The target is the flagellar protein FliL from Gammaproteobacteria; the stretch used here may be one domain of it: MKIPFILLLALLSTTSVKAADYAYFGFEPSIVTNYVAVKKKMGYVRLTVELMIEDSSNYDVVEHHSPLLRDAIIDIIGQQPEAKVRSINGRHEIQRLCEERVKQLLEQETGKPLIKKLLFTQWLDN
The starting binder is an antibody Fv, numbered sequentially along each chain, with H: marking heavy-chain residues and L: light-chain residues: VH: QVQLVQSGAEVKKPGSSVKVSCKASGYTIISNLIHWVRQAPGQGLEWIGYINPLTGDTEYNQKFKDKATITADESTNTAYMELSSLRSEDTAVYYCARYNFYLSYWGQGTLVTVSS VL: DIQMTQSPSTLSASVGDRVTITCSASSSIEFLHWYQQKPGKAPKLLIYTAEVLKSGVPARFSGSGSGTEFTLTISSLQPDDFATYYCHQSDDDPLTFGQGTKVEVK

The two are predicted to dock like this:
């Protein structure tokens, strides 16, 4: 008589738990932009950026807004001093600035930030 | 929000000089290069040069190297271009533009007319 | 100097037409941009790095090409598109423009 009660509790505890369902949006082509160089007439950086989308059903919405998001990333990096662009800590700070701005823009356009993270997956400065 | 506002039209005599201003608002001028481009009446666009307002470094199209002098003043958030020894062929609309990999923010243009 | 040559110099078209403008560089370039200019106005950026559409530019505009040959396409011409178009390279000083292509009503 003990097994039926345990089985019934197990059935009652099988509420559906929605698993995290991330999707990744990559900007194509990669982003090329300038930065504020102290010694050079122009400094360039080429980077690969991916957005971790919190719910994969939002992929098309994020893709739809991607020109706005790319333009914002270019604008942020283009205003950065060379010292930040060339340092590990500076690059982490730039990544946070870009992530915060992308979330803000998506929230303004859609009512929700839609992404969890913005990732720099390749960074080549010249 | 980012805006470049240029000084007004100028009528000048040959041999004189003119200084065109380009005041930035909505951002700090030292964050980006400022380029200057001209357009003679009925003609295409022609690149003059740029300044890095942070360092004062400039680069000029060789055609304009002895004609144009580009400067910037951080305290007034303004870039300038001076044209010297004006000739009738210097008659054109002169644009300043903010460079952020491309020229996305342009001033409204300043017509400089050189006539006797 | 990198010379930028556009073709055609003038193009007559009707609303709804597919319009194609070409730009040739005298040497291989990577950073090719397209601008639109209307009379009395400053140029407006449409496309940068040959193929990337600037935010707020209608999807009927597209760019393609690499190396020395580049193309701007308007898939279905609208009344707002009658203007002059310039290609521009930012690979090497002096930063040269094409001579322009005037798209005018037929």
């Amino acid at each position: 008589m003990k097994i039926p009660f345990i089985l019934l509790l197990a059935l009652l505890s099988t509420t559906s738990v929605k698993a995290a369902d991330y999707a990744y949006f990559g900007f194509e082509p990669s982003i090329v932009t300038n930065y504020v160089a102290v010694k050079k007439k122009m400094g360039y950086v080429r980077l690969t950026v991916e957005l971790m989308i919190e719910d994969s059903s939002n992929y098309d919405v994020v893709e739809h807004h991607s020109p706005l998001l790319r333009d914002a990333i270019i604008d942020i990096i283009g205003q950065q001093p060379e010292a930040k662009v060339r340092s590990i800590n500076g690059r982490h700070e730039i990544q946070r600035l870009c992530e915060e701005r992308v979330k803000q823009l998506l929230e303004q356009e859609t009512g929700k930030p839609l992404i969890k993270k913005l990732l720099f997956t390749q960074w080549l400065d010249n | 929000q980012v805006q470049l506002v240029q000084s007004g039209a100028e009528v000048k005599k040959p041999g004189s000089s003119v200084k065109v201003s380009c005041k930035a608002s909505g951002y700090t001028i030292i964050s980006n290069l400022i380029h200057w481009v001209r357009q003679a009446p009925g003609q295409g666009l022609e690149w003059i040069g740029y300044i890095n307002p942070l360092t004062g470094d400039t680069e000029y199209n060789q055609k304009f190297k002895d004609k144009a002098t580009i400067t910037a003043d951080e305290s007034t958030n303004t870039a300038y271009m001076e044209l010297s020894s004006l000739r009738s062929e210097d008659t054109a609309v002169y644009y300043c533009a903010r460079y952020n990999f491309y020229l996305s923010y342009w001033g409204q243009g300043t017509l400089v007319t050189v006539s006797s | 100097d990198i010379q930028m040559t556009q073709s055609p110099s003038t193009l007559s078209a009707s609303v709804g037409d597919r319009v194609t403008i070409t730009c040739s560089a005298s040497s291989s370039i990577e950073f090719l941009h397209w601008y639109q200019q209307k009379p009395g106005k400053a140029p407006k950026l449409l496309i940068y790095t040959a193929e990337v559409l600037k935010s707020g530019v209608p999807a009927r505009f597209s760019g393609s090409g690499s190396g020395t040959e580049f193309t701007l396409t308007i898939s279905s011409l609208q009344p707002d598109d009658f203007a002059t178009y310039y290609c521009h390279q930012s690979d090497d000083d002096p930063l040269t423009f094409g001579q322009g292509t005037k798209v005018e009503v037929k």

Everything below, structures and outcomes alike, is computed; none of it has been measured in an assay.

## H:N32 and L:F31

H:N32, in CDR-H1, makes only slight contact with the target's G78 and Q79, while L:F31, in CDR-L1, rests its ring against the target's V32. What happens with H:N32→E and L:F31→Y together, one adding a negative charge and the other a hydroxyl?

The pair is predicted to be deleterious, so the starting design stays the current lead. Neither new side chain settles into a dependable position in the model. One plausible reason is that both replacements add polarity, which a greasy residue like V32 doesn't reward, but the variant can't say which one does the harm.

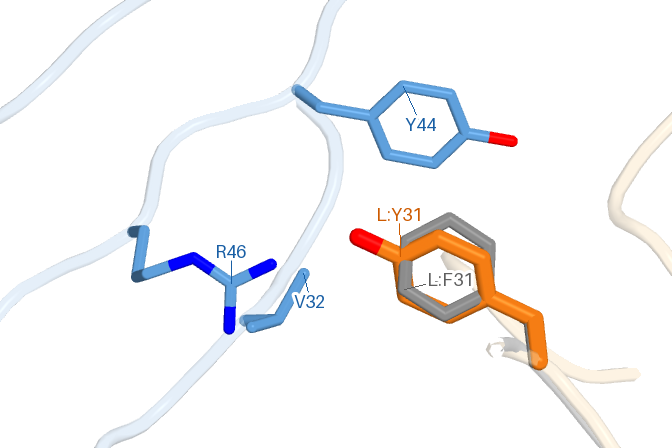
L:F31→Y laid onto the earlier design's pose, with the old side chain in gray, the new one in orange and the target's V32, Y44 and R46 in blue. Throughout, dashed lines are the polar contacts of just the one model drawn; a bond that most other predictions lack is treated as absent in the text.

## L:F31 and L:V52

L:V52, in CDR-L2, sits against the target's P29 and R70. Could this edge of the interface take more polar side chains, with L:V52→Q alongside another try at L:F31→Y?

The modelled interface deteriorates, and the current lead is unchanged. Again, neither new residue has a reliable placement. Glutamine is more polar than valine, so it probably gains less from lying against a proline. L:F31→Y has now appeared in two losing pairs, which raises suspicion without isolating it.

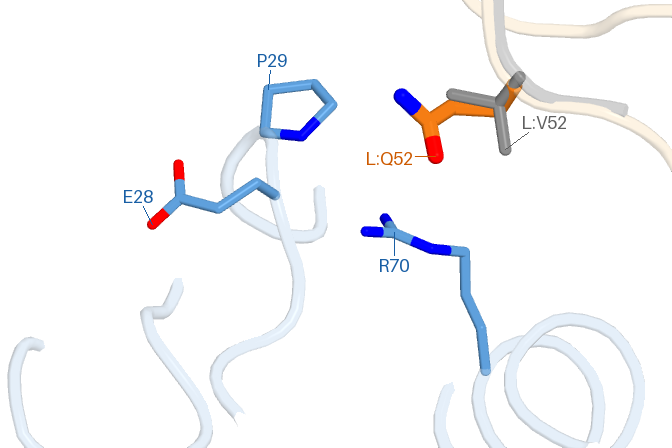
L:V52→Q beside the target's E28, P29 and R70.

## H:S31 and H:Y99

H:S31, in CDR-H1, touches the target's Q79. H:Y99, in CDR-H3, lies on M42 and hydrogen-bonds to Y44. Does it help to enlarge the first with H:S31→N and strip the hydroxyl from the second with H:Y99→F?

This variant is predicted to be beneficial, and both replacements carry forward into the new lead. H:N31 still contacts Q79. H:F99 keeps M42 and adds N34, though the bond to Y44 is gone. The aromatic ring may matter more here than the hydroxyl, but the two changes arrived together and the credit can't be divided.

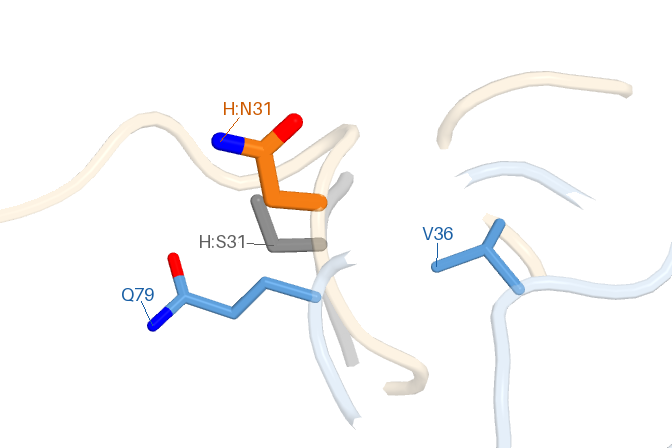
H:S31→N near the target's V36 and Q79.

## H:N31

Asparagine and aspartate are nearly the same size, but aspartate carries a negative charge. With H:N31 resting against the target's Q79, does H:N31→D make any difference?

A large one: this single replacement is predicted to be strongly deleterious, and asparagine stays. The model no longer places residue 31 with confidence. Since size hardly changes, the added charge is the likeliest culprit, with uncharged Q79 offering it no opposite charge.

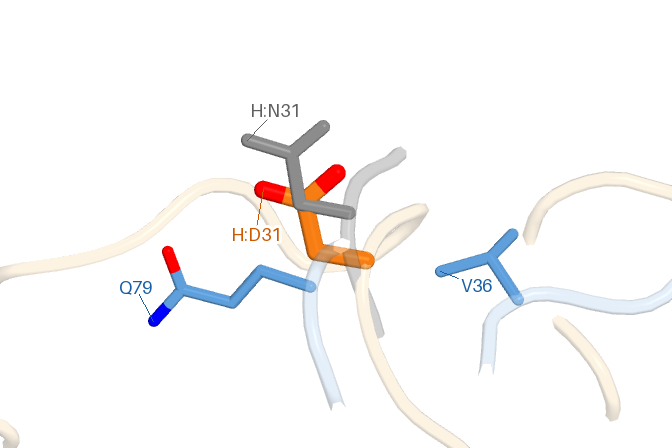
H:N31→D near the target's V36 and Q79.

## L:V52 and L:S55

L:S55, also in CDR-L2, lies against the target's P67 and D71, and its backbone hydrogen-bonds to D71. What if this loop gets bulkier, with L:V52→W and L:S55→N?

The modelled interface deteriorates, and the lead stands. This happens even though L:W52 keeps P29 and R70 and adds E28. L:N55 holds its backbone bond to D71 but shifts its side-chain contact from D71 toward L68, and L:F31 loses a contact with Y44. Perhaps the extra bulk disturbs a loop that already fits; extra contact alone is evidently not enough.

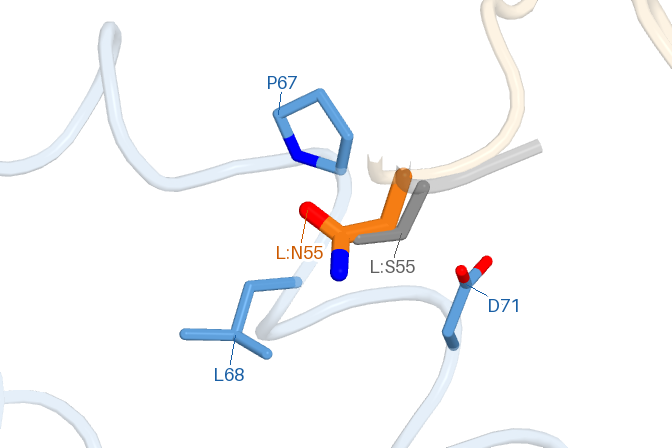
L:S55→N beside the target's P67, L68 and D71.

## H:F101

H:F101, in CDR-H3, covers the target strand at V32, T33 and N34, reaches Y44, and hydrogen-bonds to N34 through its own backbone. Can a flexible, unbranched side chain do the work of a ring, as in H:F101→M?

Yes, according to the model: the replacement is predicted to be beneficial, and methionine joins the lead. All the old contacts survive. Neighboring H:N100 now hydrogen-bonds to T33 and to the backbone of N34. Methionine is still hydrophobic but more flexible than phenylalanine, which may let the loop settle better on the strand.

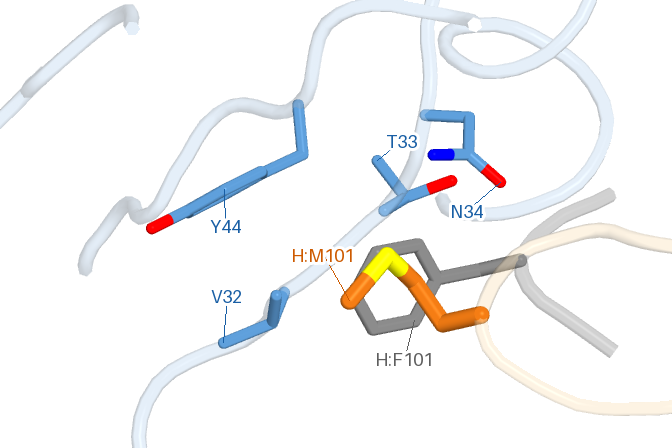
H:F101→M over the target's V32, T33, N34 and Y44.

## H:L33 and L:I29

H:L33, in CDR-H1, touches the target's M42. L:I29, in CDR-L1, has no steady target contact. What does H:L33→Y bring when paired with the small trim L:I29→V?

Overall, the pair is predicted to be neutral, and neither replacement is kept. H:Y33 does reach further, touching V36 as well as M42 and hydrogen-bonding to the backbone of A37. Elsewhere, however, H:D57 loses K40 and H:N100 loses its packing against N34. Those gains and losses may roughly cancel.

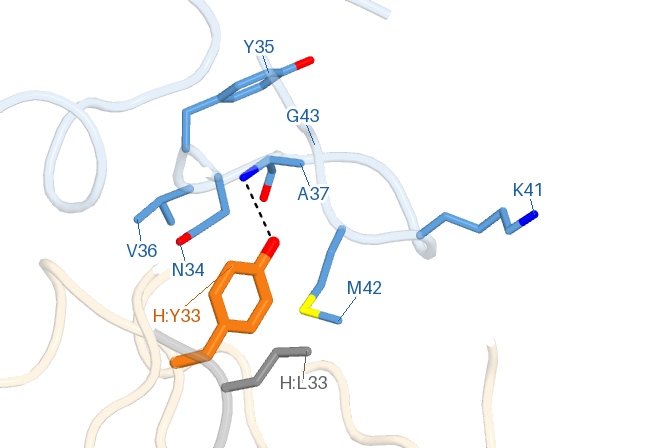
H:L33→Y among the target's N34, Y35, V36, A37, K41, M42 and G43.

## H:L33 and H:N52

In the current lead, the side chain of H:N52, in CDR-H2, hydrogen-bonds to the backbone of the target's K39. Would a longer amide, H:N52→Q, work beside the same H:L33→Y?

The outcome is about level with the lead, which doesn't change. This time H:Y33 touches only M42, and H:Q52 trades its hydrogen bond for slight contact with V36 and A37. Contacts from H:T55 to V38 and from H:D57 to K40 also disappear. Glutamine's extra length may put its amide out of step with the loop, though the pair as a whole pays no clear price.

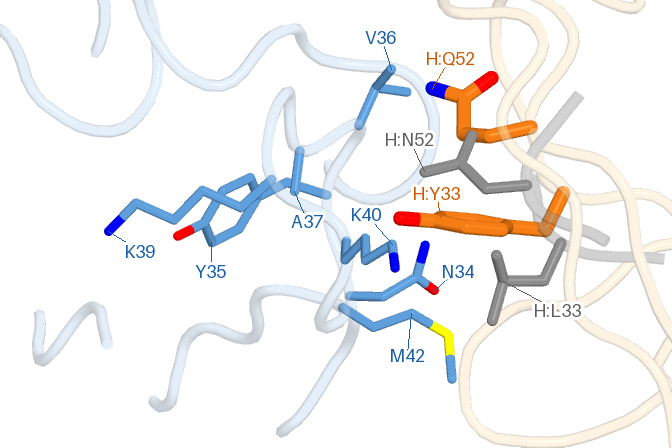
H:L33→Y and H:N52→Q near the target's N34, Y35, V36, A37, K39, K40 and M42.

## H:Y27 and H:N52

H:Y27, in CDR-H1, just grazes the target's Q79. Could hydrophobic side chains serve better at the edge and in CDR-H2, using H:Y27→L and H:N52→F?

Together they are predicted to be deleterious, and the lead keeps both original residues. H:L27 has no steady contact. H:F52 lies on V36 but can't replace the side-chain hydrogen bond that asparagine made to the target's backbone. That loss is a reasonable suspect, although H:Y27→L may contribute.

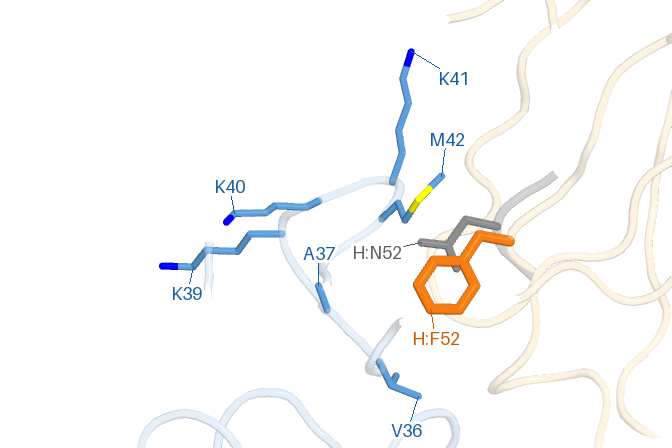
H:N52→F near the target's V36, A37, K39, K40, K41 and M42.

## H:T55

H:T55, in CDR-H2, sits against the target's V38. Since valine is hydrophobic, is the greasier H:T55→I a better partner?

The modelled interface deteriorates, so threonine remains. H:I55 still touches V38 and even adds K39, so the contacts don't explain the loss. This was a single replacement, which makes the result clear even if its cause is not.

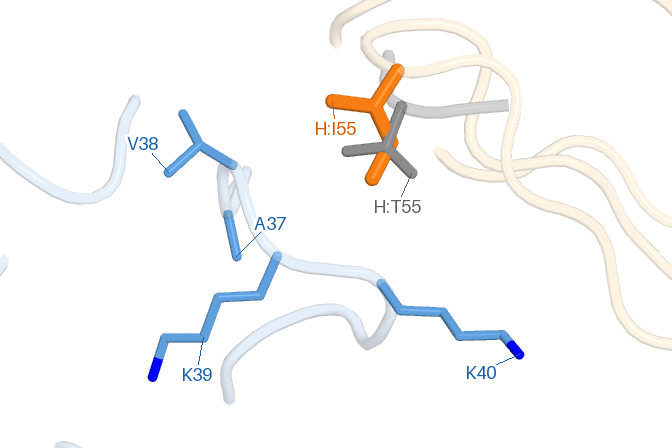
H:T55→I near the target's A37, V38, K39 and K40.

## H:Y27 and H:F99

In this pose of the lead, H:F99 makes light contact with the target's N34. What follows from H:F99→Y, which restores the starting design's tyrosine, combined with an acidic H:Y27→E?

The pair is predicted to be strongly deleterious, and the lead is untouched. Neither residue finds a dependable position. A new negative charge near uncharged Q79 has no obvious partner, and the restored hydroxyl may not suit its surroundings either. The damage can't be assigned to one or the other.

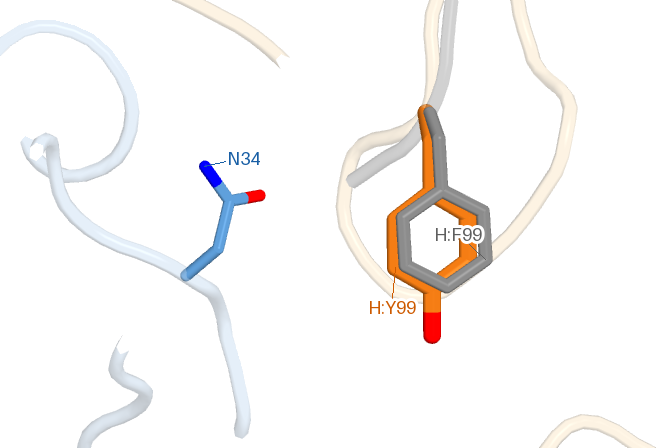
H:F99→Y beside the target's N34.

## H:N100

H:N100, in CDR-H3, hydrogen-bonds to the target's T33 and to the backbone of N34, and also rests against N34. Can the similarly sized but charged H:N100→D hold the same place?

It can't, in the model: this lone replacement is predicted to be strongly deleterious, and asparagine stays. Residue 100 loses its reliable placement, and its contacts go with it. With size nearly constant, the negative charge is again the likely problem.

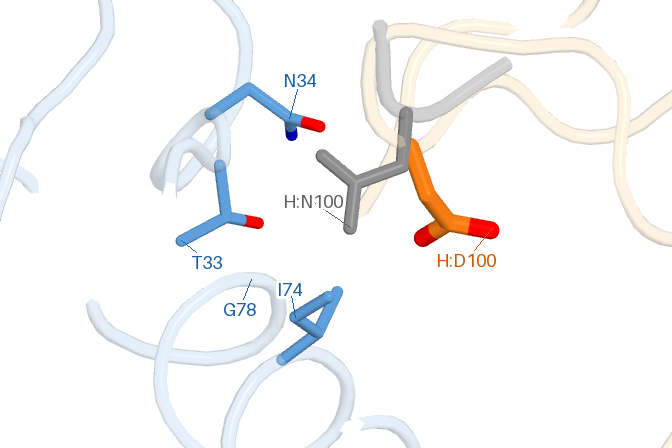
H:N100→D near the target's T33, N34, I74 and G78.

## H:L33 and L:E51

L:E51, in CDR-L2, touches the target's P29. H:L33 still meets M42. How does H:L33→Y fare with a new partner, L:E51→S, which removes a charge and much of a side chain?

The variant is predicted to be beneficial, and both replacements enter the lead. H:Y33 now contacts N34, V36 and M42, and its side chain hydrogen-bonds to the backbone of A37 and G43. L:S51 makes only slight contact with P29. Tyrosine can combine ring contacts with a polar hydroxyl, which fits this mixed surface. Still, H:L33→Y was neutral in two earlier pairs, so it can't claim the gain alone.

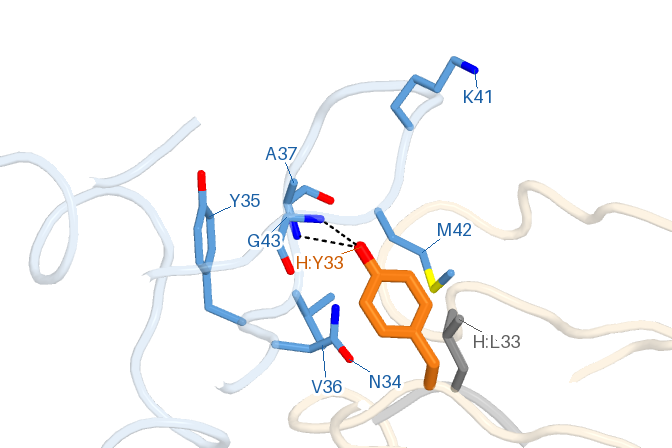
H:L33→Y among the target's N34, Y35, V36, A37, K41, M42 and G43.

## H:T58 and H:N100

H:T58, in CDR-H2, lightly touches the target's K40, and H:N100 now makes light contact with T33, N34, I74 and G78. Do H:T58→S and H:N100→H, a trim and an aromatic swap, change the balance?

Hardly: the pair is predicted to be neutral, and the lead keeps its threonine and asparagine. H:S58 has no steady contact, while H:H100 settles against I74. The larger ring may make up for what the smaller serine gives away.

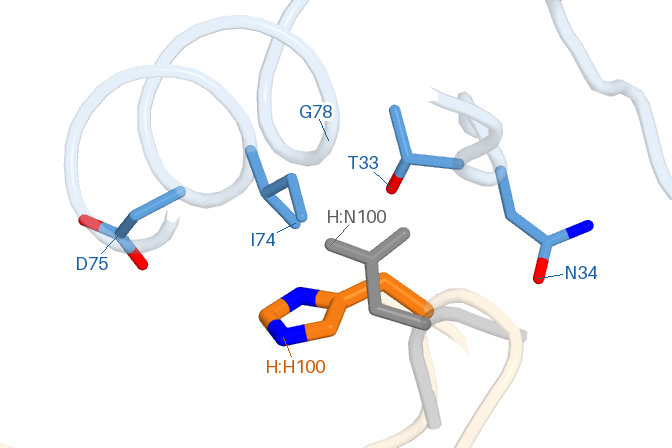
H:N100→H near the target's T33, N34, I74, D75 and G78.

## L:E30 and L:S51

L:E30, in CDR-L1, forms a salt bridge with the target's R46. L:S51 sits lightly by P29. Is the shorter acid in L:E30→D enough, with L:S51→H adding a ring next door?

The modelled interface deteriorates, and the lead is unchanged. L:H51 does gain firmer contact with P29, but L:D30 has no steady contact at all. Aspartate keeps the charge but is shorter, so it may fail to reach R46.

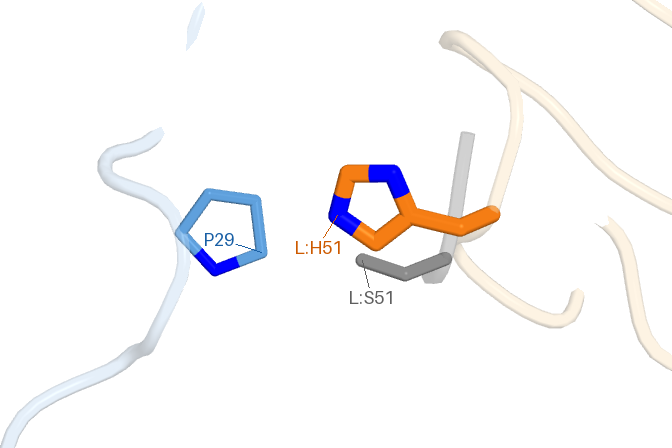
L:S51→H beside the target's P29.

## H:F99

H:F99 contacts the target's N34 and M42. Does this spot need an aromatic ring, or will the hydrophobic H:F99→L do?

Leucine is predicted to be deleterious, so phenylalanine stays. H:L99 has no steady contact with the target. H:Y50 gains a hydrogen bond to the backbone of K40 and H:Y102 reaches I74, yet these don't compensate. The likely reason is the loss of the larger, flat ring.

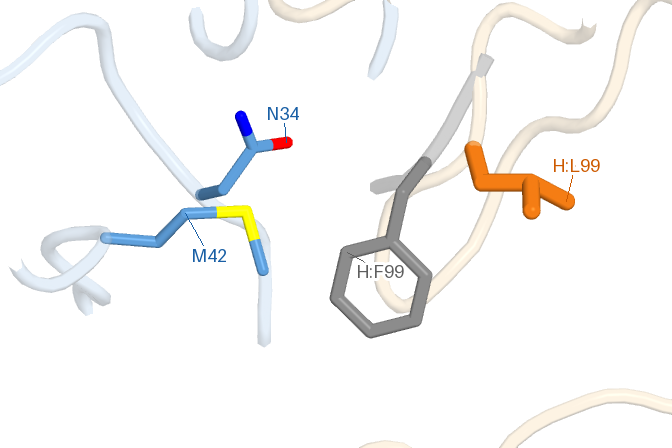
H:F99→L near the target's N34 and M42.

## L:E30 and L:V52

L:E30 still pairs with R46, and L:V52 still covers P29 and R70. What does the model make of L:E30→D together with a rigid L:V52→P?

This pair is also predicted to be deleterious, and neither replacement is adopted. L:P52 keeps both of valine's contacts, whereas L:D30 again loses the salt bridge. That points toward the shortened acid, without clearing proline.

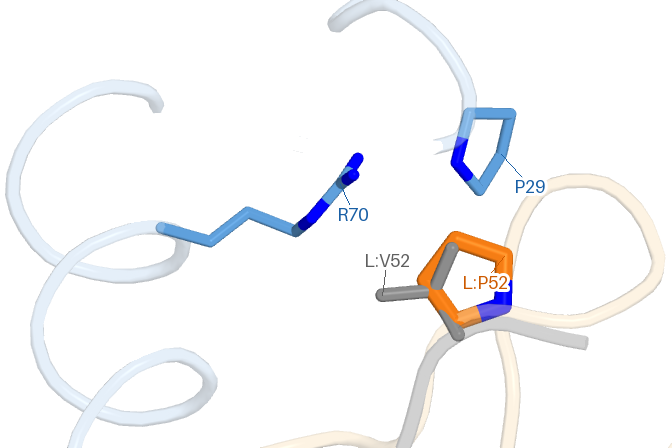
L:V52→P beside the target's P29 and R70.

## The best design

The overall best is the lead formed by H:L33→Y with L:E51→S, which also carries H:S31→N, H:Y99→F and H:F101→M. It is predicted to be far better than the start, though the model is only moderately confident in its interface: VH: QVQLVQSGAEVKKPGSSVKVSCKASGYTIINNYIHWVRQAPGQGLEWIGYINPLTGDTEYNQKFKDKATITADESTNTAYMELSSLRSEDTAVYYCARFNMYLSYWGQGTLVTVSS VL: DIQMTQSPSTLSASVGDRVTITCSASSSIEFLHWYQQKPGKAPKLLIYTASVLKSGVPARFSGSGSGTEFTLTISSLQPDDFATYYCHQSDDDPLTFGQGTKVEVK

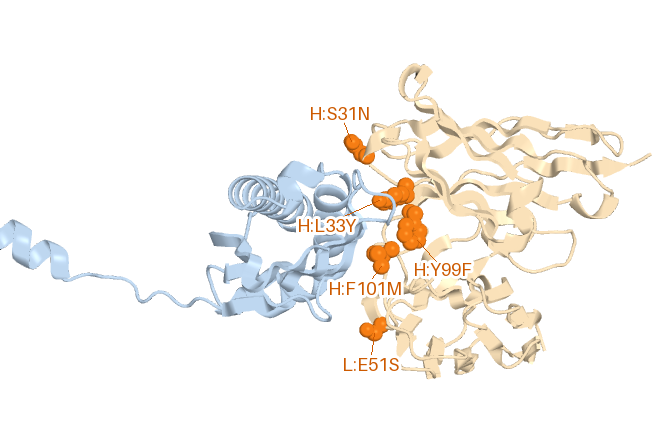
The whole final complex, with the target in pale blue, the binder in pale orange and the side chains that differ from the start as orange spheres.

## What this target wants from a binder

The predictions favor a heavy chain that lays hydrophobic and aromatic side chains along the target's V32–N34 strand and around V36 and M42. At H:101, methionine beats phenylalanine in a clean comparison. At H:99, phenylalanine beats leucine just as cleanly; its edge over tyrosine is less certain, because that swap always came with another. Tyrosine at H:33 makes rich contacts, but its benefit appeared only alongside L:E51→S.

Around these sit polar positions that call for neutral side chains. Asparagine suits H:31 and H:100, and aspartate at either is strongly disfavored. Histidine at H:100 was tolerated in a pair. Asparagine at H:52 can bond to the target's backbone, and threonine at H:55 is favored over isoleucine.

Charge pays where it meets its opposite: H:R98 with D75, H:E59 with K40, L:K54 with D71 and L:E30 with R46. Glutamate looks preferable to aspartate at L:30, though both tests were pairs. Phenylalanine at L:31, valine at L:52 and serine at L:55 are also best left alone for now, since every variant that changed them lost, always in combination.

The things to avoid are unpartnered acids, the loss of the ring at H:99, and the assumption that more contact means a better interface.